Designing an antibody Fv against a Tateyamaria META domain protein

The target is a META domain-containing protein from Tateyamaria, and the sequence used may be just one domain of it.

Target sequence: MIRSAAALLIGCGTLCQADGAATSWQLIELSGTAFSASATLTIGEDGQITGRAPCNRYAARLLNGGTAFEVGPIMATKMACPDLVAETVFFDILAEVANSETRDGFLILHAATGAEMVFKPAE

Starting Fv: VH: QVQLQESGPGLVQPSQSLSITCTVSGFSLTLYWVHWVRQSPGKGLEWLGVIASAGRLLYNAAFISRLSISKDNSKSQVFFKMNSLQTNDTAIYFCVRSDVLNFATDYWGQGTLVTVSA VL: DVLMTQTPLSLPVSLGDQASISCRSSQTDYYESFLNSVEWYLQKPGQSPKLLIYKASNRFSGVPDRFSGSGSGTDFTLKISRVEAADLGVYYCFQPYRVPFTFGGGTKLEIK

Folding the sequences together gives this model.
Amino acid sequence: MIRSAAALLIGCGTLCQADGAATSWQLIELSGTAFSASATLTIGEDGQITGRAPCNRYAARLLNGGTAFEVGPIMATKMACPDLVAETVFFDILAEVANSETRDGFLILHAATGAEMVFKPAE
Amino acid sequence: QVQLQESGPGLVQPSQSLSITCTVSGFSLTLYWVHWVRQSPGKGLEWLGVIASAGRLLYNAAFISRLSISKDNSKSQVFFKMNSLQTNDTAIYFCVRSDVLNFATDYWGQGTLVTVSA
Amino acid sequence: DVLMTQTPLSLPVSLGDQASISCRSSQTDYYESFLNSVEWYLQKPGQSPKLLIYKASNRFSGVPDRFSGSGSGTDFTLKISRVEAADLGVYYCFQPYRVPFTFGGGTKLEIK
């Protein structure tokens, strides 16, 4: 597993998307536990958050995009699939996110509850 | 300190609806999931459904056509309603808290017996 | 649906014995990281179930260390190293990773 591209972004402040490489993110961990189901997050210029959760596509508005990271109501399609439990956990934590940071090319979202979401750049 | 307490009707006639209120204390419904589980001599423990912290619902498909779960976070109450009861719905009904990160269903209410008979 | 099969259905013991209870799930799911979410409960007569073990191997707060859980994939085990009178009752396993969530049929731990 090659990490060379992530190492190049050490010290990237609030926005590692300046070079255009990380417009979309893939979830890899929830609070230290690997997240093997598929979940993505894309942050648009207009404050729209979109992505694919394990079973459904979703959208929300980013209500505060400064140092705080506050997600508005999450709207999603209603497909059933085997991954509904993982999807429900993903949405519950995402709804409680309060801050973000970028570290070593990863996006890290911190929930008010202390839960943590770690994203890598989507390929 | 964490407590869940079910309040239900006791006796219900066939084809009627069942309503149970789970009143919780010692934790916030915005941070925990609340499940509904029943226990009967013939079927043992059956999971019925859950309301997640942000209000999303997961139901057991066997009950989804006649079951609804809702909550009022400010009142610390979770509501259970099941329609079209039959005698085989006689059971002890529990509300149960779980932690979303660890999936630990850690605290159960004392349960409320619901008897369905003519 | 995931079927949780417990064995044995009844487990007669003498106080101080080691006890071992098995729970087998009928399938694993995509969530390898969540497969260790099996929970174990003890229900004494007239009481609600009490959580003993979560995530297959983690003891819940206040549970004595003579209780241990293990397993992964489809096979899970609860062990009691030295059975005490307070341990008698019915044990249930539970899977919370695939809807509908399901319980095992129970294992009654009782005195010979």

The site centres on a helical stretch of the target, Leu84 to Ala95, and the loop leading into it. Binder residues carry H: for the heavy chain or L: for the light chain, while target residues have no prefix. Numbering runs sequentially along each chain, not by an antibody scheme. All structures, and all verdicts on whether binding rises, falls or holds, are computed rather than measured. Each round mutates the parent, the best design so far.

Problem 1. How do H:p.Ala52Gly, H:p.Leu58Phe and L:p.Phe101Tyr together alter recognition of the target?

Solution. Predicted recognition worsens greatly, and the parent stays. In the parent, H:Ala52 grazes Thr88 and Asp92, H:Leu58 rests against Leu84, and L:Phe101 meets Val85. The variant cannot be placed reliably on the target. A looser backbone, extra bulk or a hydroxyl at a nonpolar contact could each hurt, but their effects cannot be separated here.

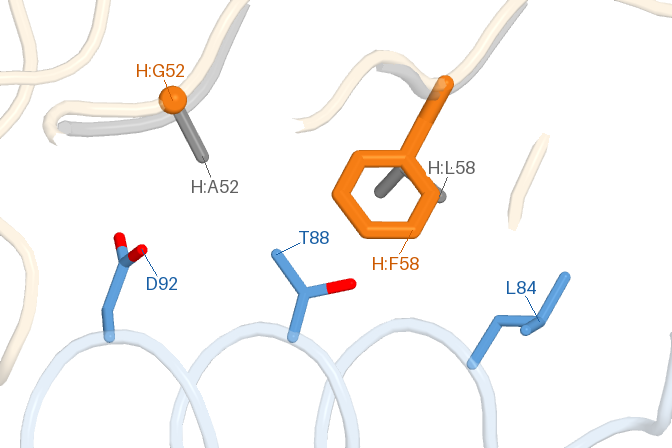
H:p.Leu58Phe and H:p.Ala52Gly are overlaid on the parent's pose near Leu84, Thr88 and Asp92, with old side chains gray, new ones orange and target residues blue. The close-ups each come from a single predicted structure, whose polar contacts are dashed; some don't hold up in repeat predictions, and the text doesn't count them.

Problem 2. Does H:p.Phe103Ile affect how the Fv binds?

Solution. It doesn't appear to in the prediction, so the parent is kept. The CDR-H3 phenylalanine lies against Val85 and Val89, which the smaller isoleucine only brushes. Meanwhile L:Phe34 picks up Leu30, Thr33 and Val89, perhaps making up the difference.

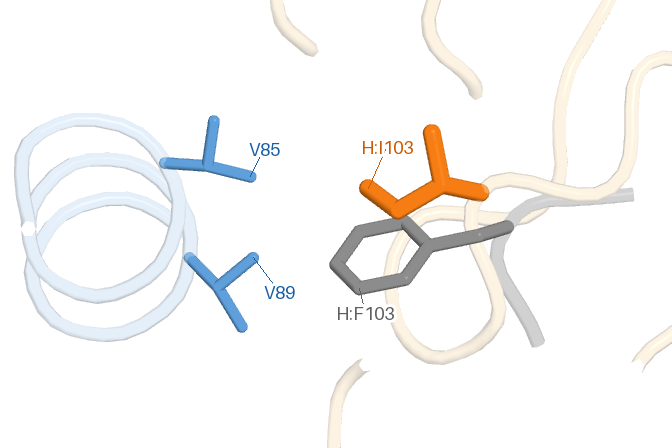
H:p.Phe103Ile is shown beside Val85 and Val89.

Problem 3. Is the L:p.Arg98Tyr variant an improvement over the parent?

Solution. Yes, it is predicted to bind better and becomes the parent. Arginine and tyrosine both contact Pro82, although an aromatic face is generally a good partner for a proline ring. The new contacts come from next door in CDR-L3, where L:Tyr97 now hydrogen-bonds to Asp83 and leans on Val85. The mutation may therefore work by settling the loop.

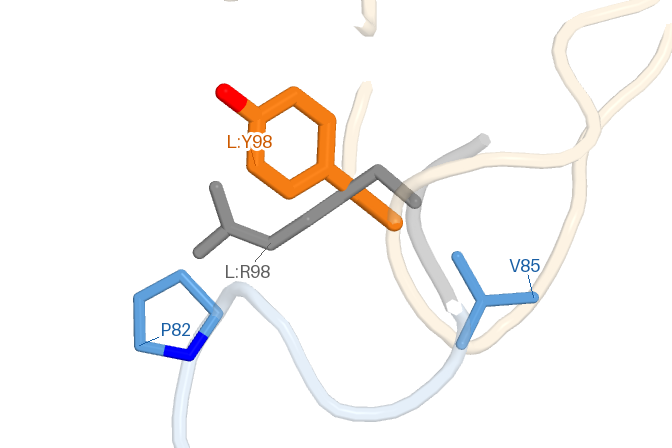
L:p.Arg98Tyr is shown with Pro82 and Val85.

Problem 4. How does H:p.Leu31Arg alter recognition?

Solution. Predicted recognition is essentially unchanged, and the parent stands. Both side chains at this CDR-H1 position touch Thr113, outside the central helix. Arginine's aliphatic stem can plausibly stand in for leucine, and its charge finds no partner.

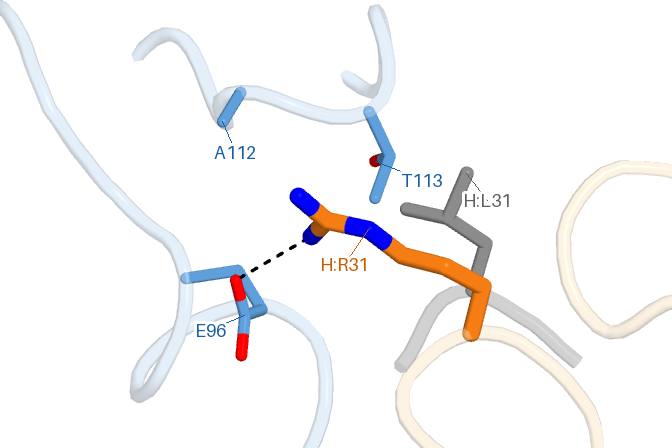
H:p.Leu31Arg is shown near Glu96, Ala112 and Thr113.

Problem 5. Do H:p.Ser53Ile, H:p.Val100Ile and L:p.Ser37Leu together affect binding?

Solution. They seem to: predicted binding improves, and all three are carried forward. H:Ile53 in CDR-H2 keeps the backbone hydrogen bond to Asp92 and trades serine's side-chain bond for packing against that residue. H:Ile100 retains Val89 but gives up valine's contact with Ile93. L:37 makes no lasting target contact with either side chain, while L:Tyr97 gains Ala86. No single mutation can take the credit, but the serine hydroxyl appears dispensable.

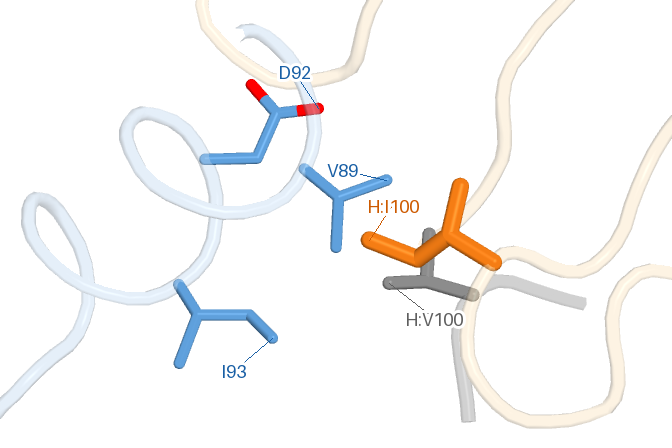
H:p.Val100Ile is shown with Val89, Asp92 and Ile93.

Problem 6. Is the variant with H:p.Trp33Ser, H:p.Ile100Val and L:p.Tyr31Val an improvement?

Solution. No, it is predicted to be a large step backward, with no dependable docking, and is dropped. In the parent, H:Trp33 spans Val85, Thr88 and Val89 and hydrogen-bonds to Asp92, a combination far beyond serine's reach. H:Ile100 contacts Val89, but valine served there in earlier parents, and L:Tyr31 only skims Ala37 and Asp83. The tryptophan is thus the likeliest cause, though it is not isolated.

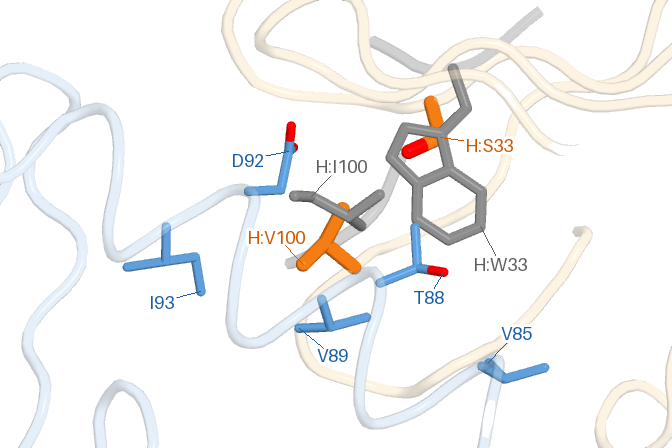
H:p.Trp33Ser and H:p.Ile100Val are shown with Val85, Thr88, Val89, Asp92 and Ile93.

Problem 7. How does H:p.Leu31Arg alter recognition in the present parent?

Solution. This time predicted recognition improves, and the mutation is kept. The arginine gives up leucine's contact with Thr113 and forms no lasting one of its own. Elsewhere, H:Arg56 gains packing with Glu87 and a hydrogen bond to Thr88, and L:Tyr31 settles against Asp83, while H:Phe103 loses Val89. Since the same mutation is neutral in round 4, the benefit looks indirect and dependent on the surrounding sequence.

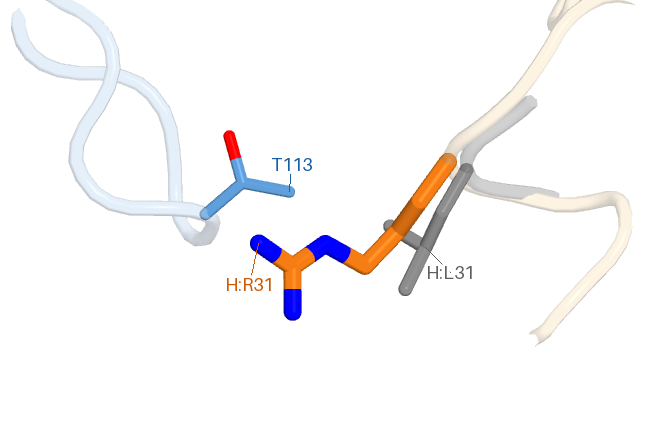
H:p.Leu31Arg is shown near Thr113.

Problem 8. Does L:p.Phe34Thr affect binding?

Solution. Not appreciably, by prediction, so the parent remains. The CDR-L1 phenylalanine covers Ala86, whereas threonine merely grazes Ser36, which L:Tyr31 now also contacts. The ring seems expendable, possibly because its neighbours can adjust.

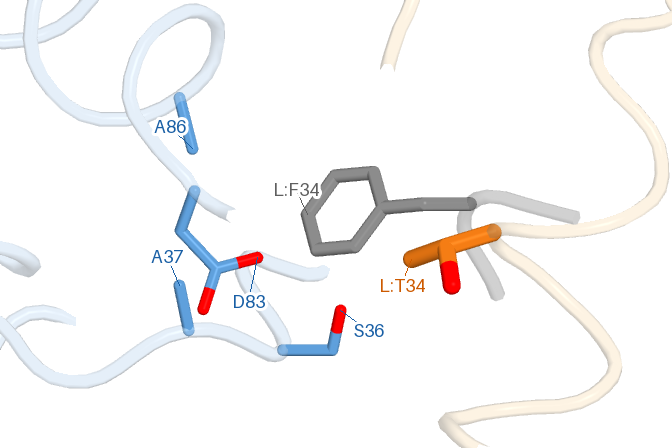
L:p.Phe34Thr is shown with Ser36, Ala37, Asp83 and Ala86.

Problem 9. Is the L:p.Tyr97Leu variant an improvement?

Solution. No, predicted binding falls, and it is discarded. Tyrosine hydrogen-bonds to Asp83 and lies across Asp83, Val85 and Ala86. Leucine, shorter and without a polar tip, keeps only a faint touch on Val85, and H:Trp33 loses Val85 too. New contacts from H:Leu101 to Ala115 and from L:Ser33 to the Ala34 backbone apparently do not compensate.

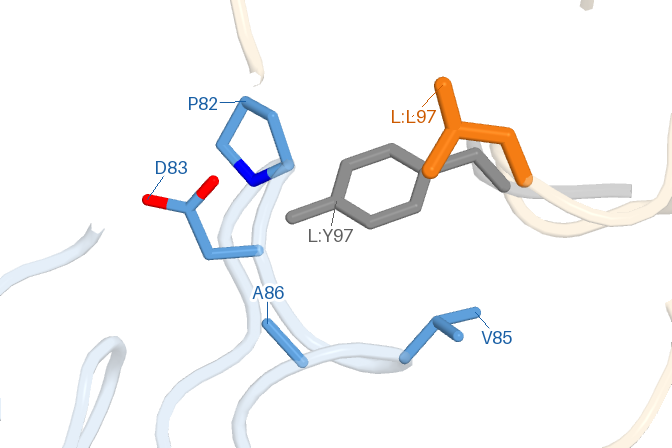
L:p.Tyr97Leu is shown with Pro82, Asp83, Val85 and Ala86.

Problem 10. How does H:p.Ala104Lys alter recognition?

Solution. Computed recognition stays about level, and the parent is retained. Neither side chain at this CDR-H3 position engages the target steadily. H:Arg56 exchanges its Glu87 salt bridge and Thr88 hydrogen bond for a bond to the Ile74 backbone, while H:Phe103 gains Val85 and L:Val99 gains Leu84. Those particular arginine bonds therefore appear replaceable.

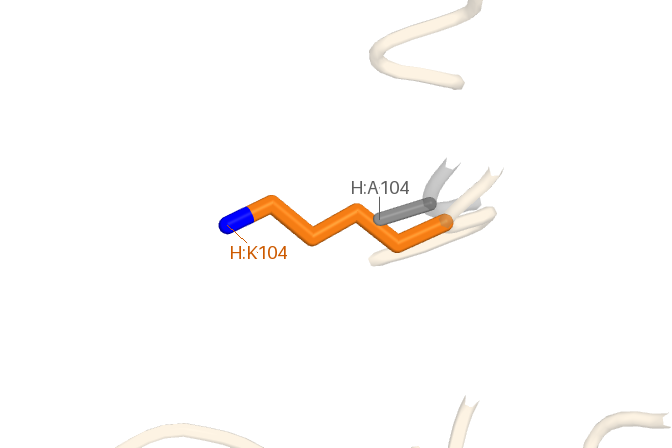
H:p.Ala104Lys is shown, with no target residue near enough to draw.

Problem 11. Does H:p.Leu58Phe on its own affect binding?

Solution. It seems to: predicted binding weakens, and leucine stays. The ring keeps Leu84 and adds Thr88, but its CDR-H2 neighbours suffer. H:Ala54 loses its backbone hydrogen bond to Asp92, and H:Arg56 loses packing with Glu87 and Phe91. The bulk probably displaces the loop, outweighing gains elsewhere at Ala115, Val89 and Thr33. It may also contribute to the loss in round 1.

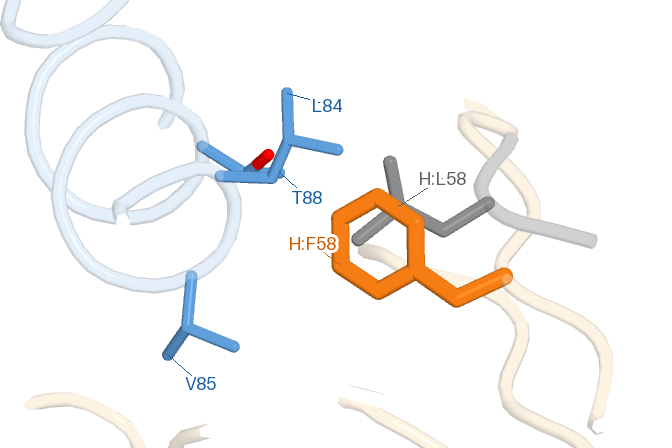
H:p.Leu58Phe is shown with Leu84, Val85 and Thr88.

Problem 12. Is the H:p.Ala52Val variant an improvement?

Solution. No, it is a predicted step backward and is set aside. Valine presses against Thr88 and Asp92, which alanine hardly reaches, but H:Arg56 loses its hold on Thr88 and its packing with Glu87. Gains by H:Leu101 at Ala115 and L:Phe34 at Phe35 do not rescue it. There may be too little room here for a branched side chain, so closer contact comes at the loop's expense.

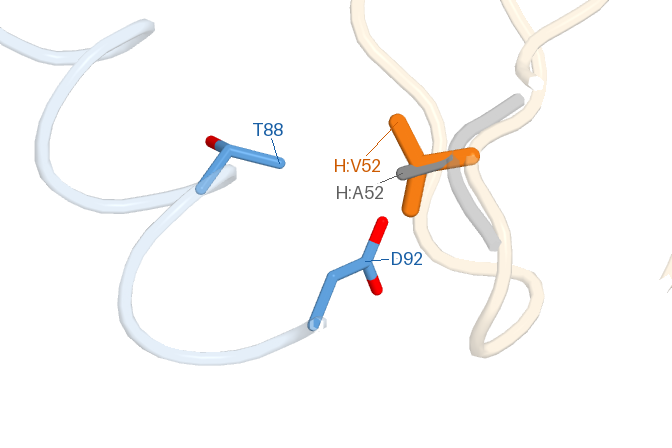
H:p.Ala52Val is shown with Thr88 and Asp92.

Problem 13. How do L:p.Tyr30Arg, L:p.Tyr31Leu and L:p.Phe34Trp together alter recognition?

Solution. Predicted recognition is about the same, and none is adopted. L:Arg30 keeps the Pro82 contact and adds a salt bridge to Asp83, while L:Leu31 abandons tyrosine's hydrogen bond and packing with that same aspartate. L:Trp34 holds Ala86 and extends to Phe35. Gains and losses may cancel, with Asp83 simply changing partners within CDR-L1.

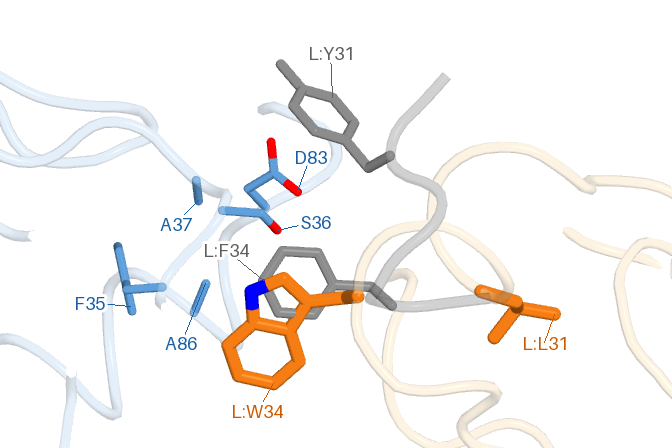
L:p.Phe34Trp and L:p.Tyr31Leu are shown with Phe35, Ser36, Ala37, Asp83 and Ala86.

Problem 14. Does L:p.Tyr97His affect binding?

Solution. It seems to: predicted binding weakens sharply, so tyrosine remains. Histidine is aromatic and can form hydrogen bonds, yet it loses Asp83 and Ala86 and scarcely meets Val85. L:Tyr31 also loses its packing with Asp83, while H:Leu101 gains Ala115. Together with round 9, this suggests the position needs tyrosine's reach, ring and hydroxyl in combination. The contacts do not clearly explain why histidine fares worse than leucine.

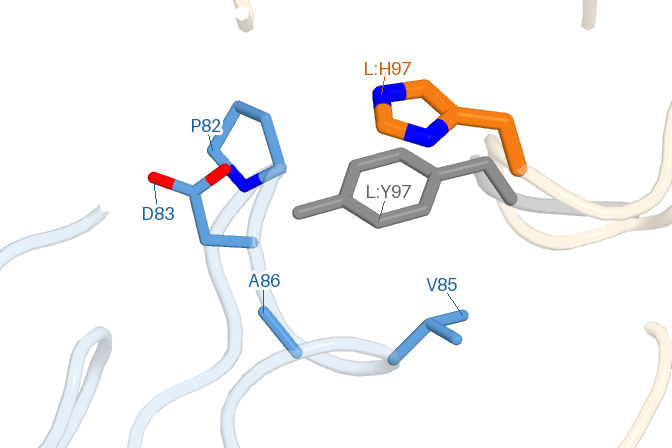
L:p.Tyr97His is shown with Pro82, Asp83, Val85 and Ala86.

Problem 15. Is the variant with H:p.Trp33Val, H:p.Ala52Lys and H:p.Arg56Lys an improvement?

Solution. No, it is predicted to be far worse, yields no trustworthy complex, and is rejected. Valine cannot reproduce tryptophan's coverage of the helix or its bond to Asp92. H:Lys52 puts a long, charged chain beside Thr88 and Asp92, where even valine seems crowded. H:Lys56 keeps the charge but lacks the flat guanidinium of the arginine, which engages Glu87, Thr88 and Phe91. Any or all could be responsible.

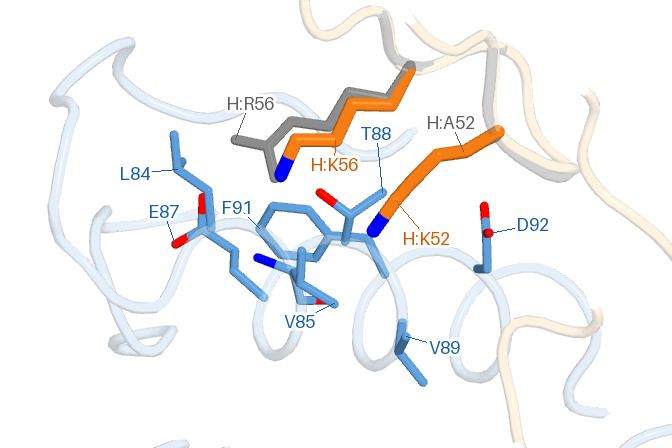
H:p.Arg56Lys and H:p.Ala52Lys are overlaid on the parent's pose with Leu84, Val85, Glu87, Thr88, Val89, Phe91 and Asp92.

Problem 16. How does L:p.Tyr30Leu alter recognition?

Solution. Predicted recognition is little changed, and the parent stays. Leucine lets go of Pro82, but L:Ser33 gains a hydrogen bond to the Ala37 backbone and L:Phe34 reaches Phe35. Again, CDR-L1 seems able to trade one contact for another.

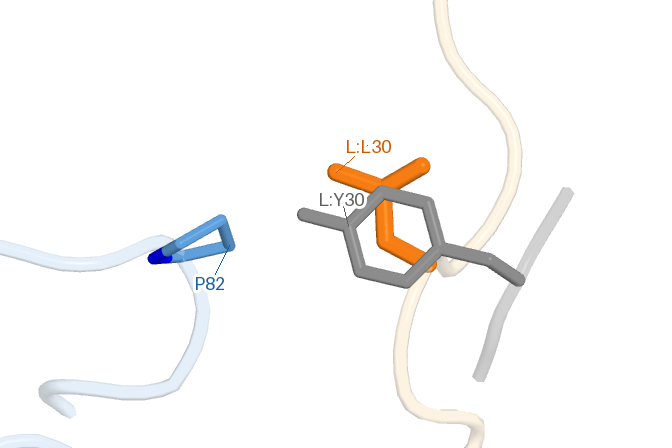
L:p.Tyr30Leu is shown near Pro82.

The best design is the one from round 7, carrying H:p.Leu31Arg, H:p.Ser53Ile, H:p.Val100Ile, L:p.Ser37Leu and L:p.Arg98Tyr. Its interface is modelled with confidence, and it is predicted to bind far better than the starting Fv.

Final Fv: VH: QVQLQESGPGLVQPSQSLSITCTVSGFSLTRYWVHWVRQSPGKGLEWLGVIAIAGRLLYNAAFISRLSISKDNSKSQVFFKMNSLQTNDTAIYFCVRSDILNFATDYWGQGTLVTVSA VL: DVLMTQTPLSLPVSLGDQASISCRSSQTDYYESFLNLVEWYLQKPGQSPKLLIYKASNRFSGVPDRFSGSGSGTDFTLKISRVEAADLGVYYCFQPYYVPFTFGGGTKLEIK

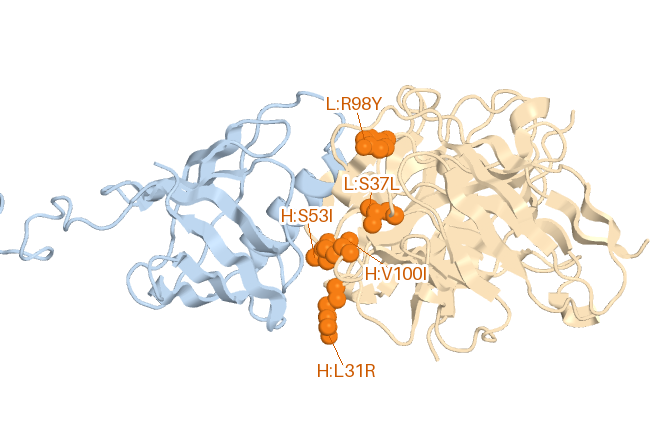
The final complex is shown with the target pale blue, the binder pale orange and the side chains that differ from the start as orange spheres.

The predictions favor a binder that covers the helix's nonpolar face and supplies hydrogen bonds to Asp83 and Asp92 at either end. At Asp83, the clearest preference is for tyrosine at L:97, which also covers Val85 and Ala86, with tyrosine preferred over arginine at L:98 beside Pro82. At Asp92, the best design uses the backbones of H:Ile53 and H:Ala54 along with H:Trp33, whose broad ring spans Val85, Thr88 and Val89. That tryptophan looks worth keeping, although it is only ever replaced alongside other residues. Nonpolar side chains at H:58, H:100 and L:101 meet Leu84, Val89 and Val85 respectively, and H:Arg56 complements Glu87.

The predictions also favor alanine over valine at H:52 and leucine over phenylalanine at H:58, so avoid adding bulk there, just as you would avoid shortening L:Tyr97. H:103, H:104, L:30 and L:34 tolerate the changes tried, and arginine at H:31 helps only in the later background. Judge a mutation by what happens across the whole interface, because a side chain that touches more of this target can still lower predicted binding.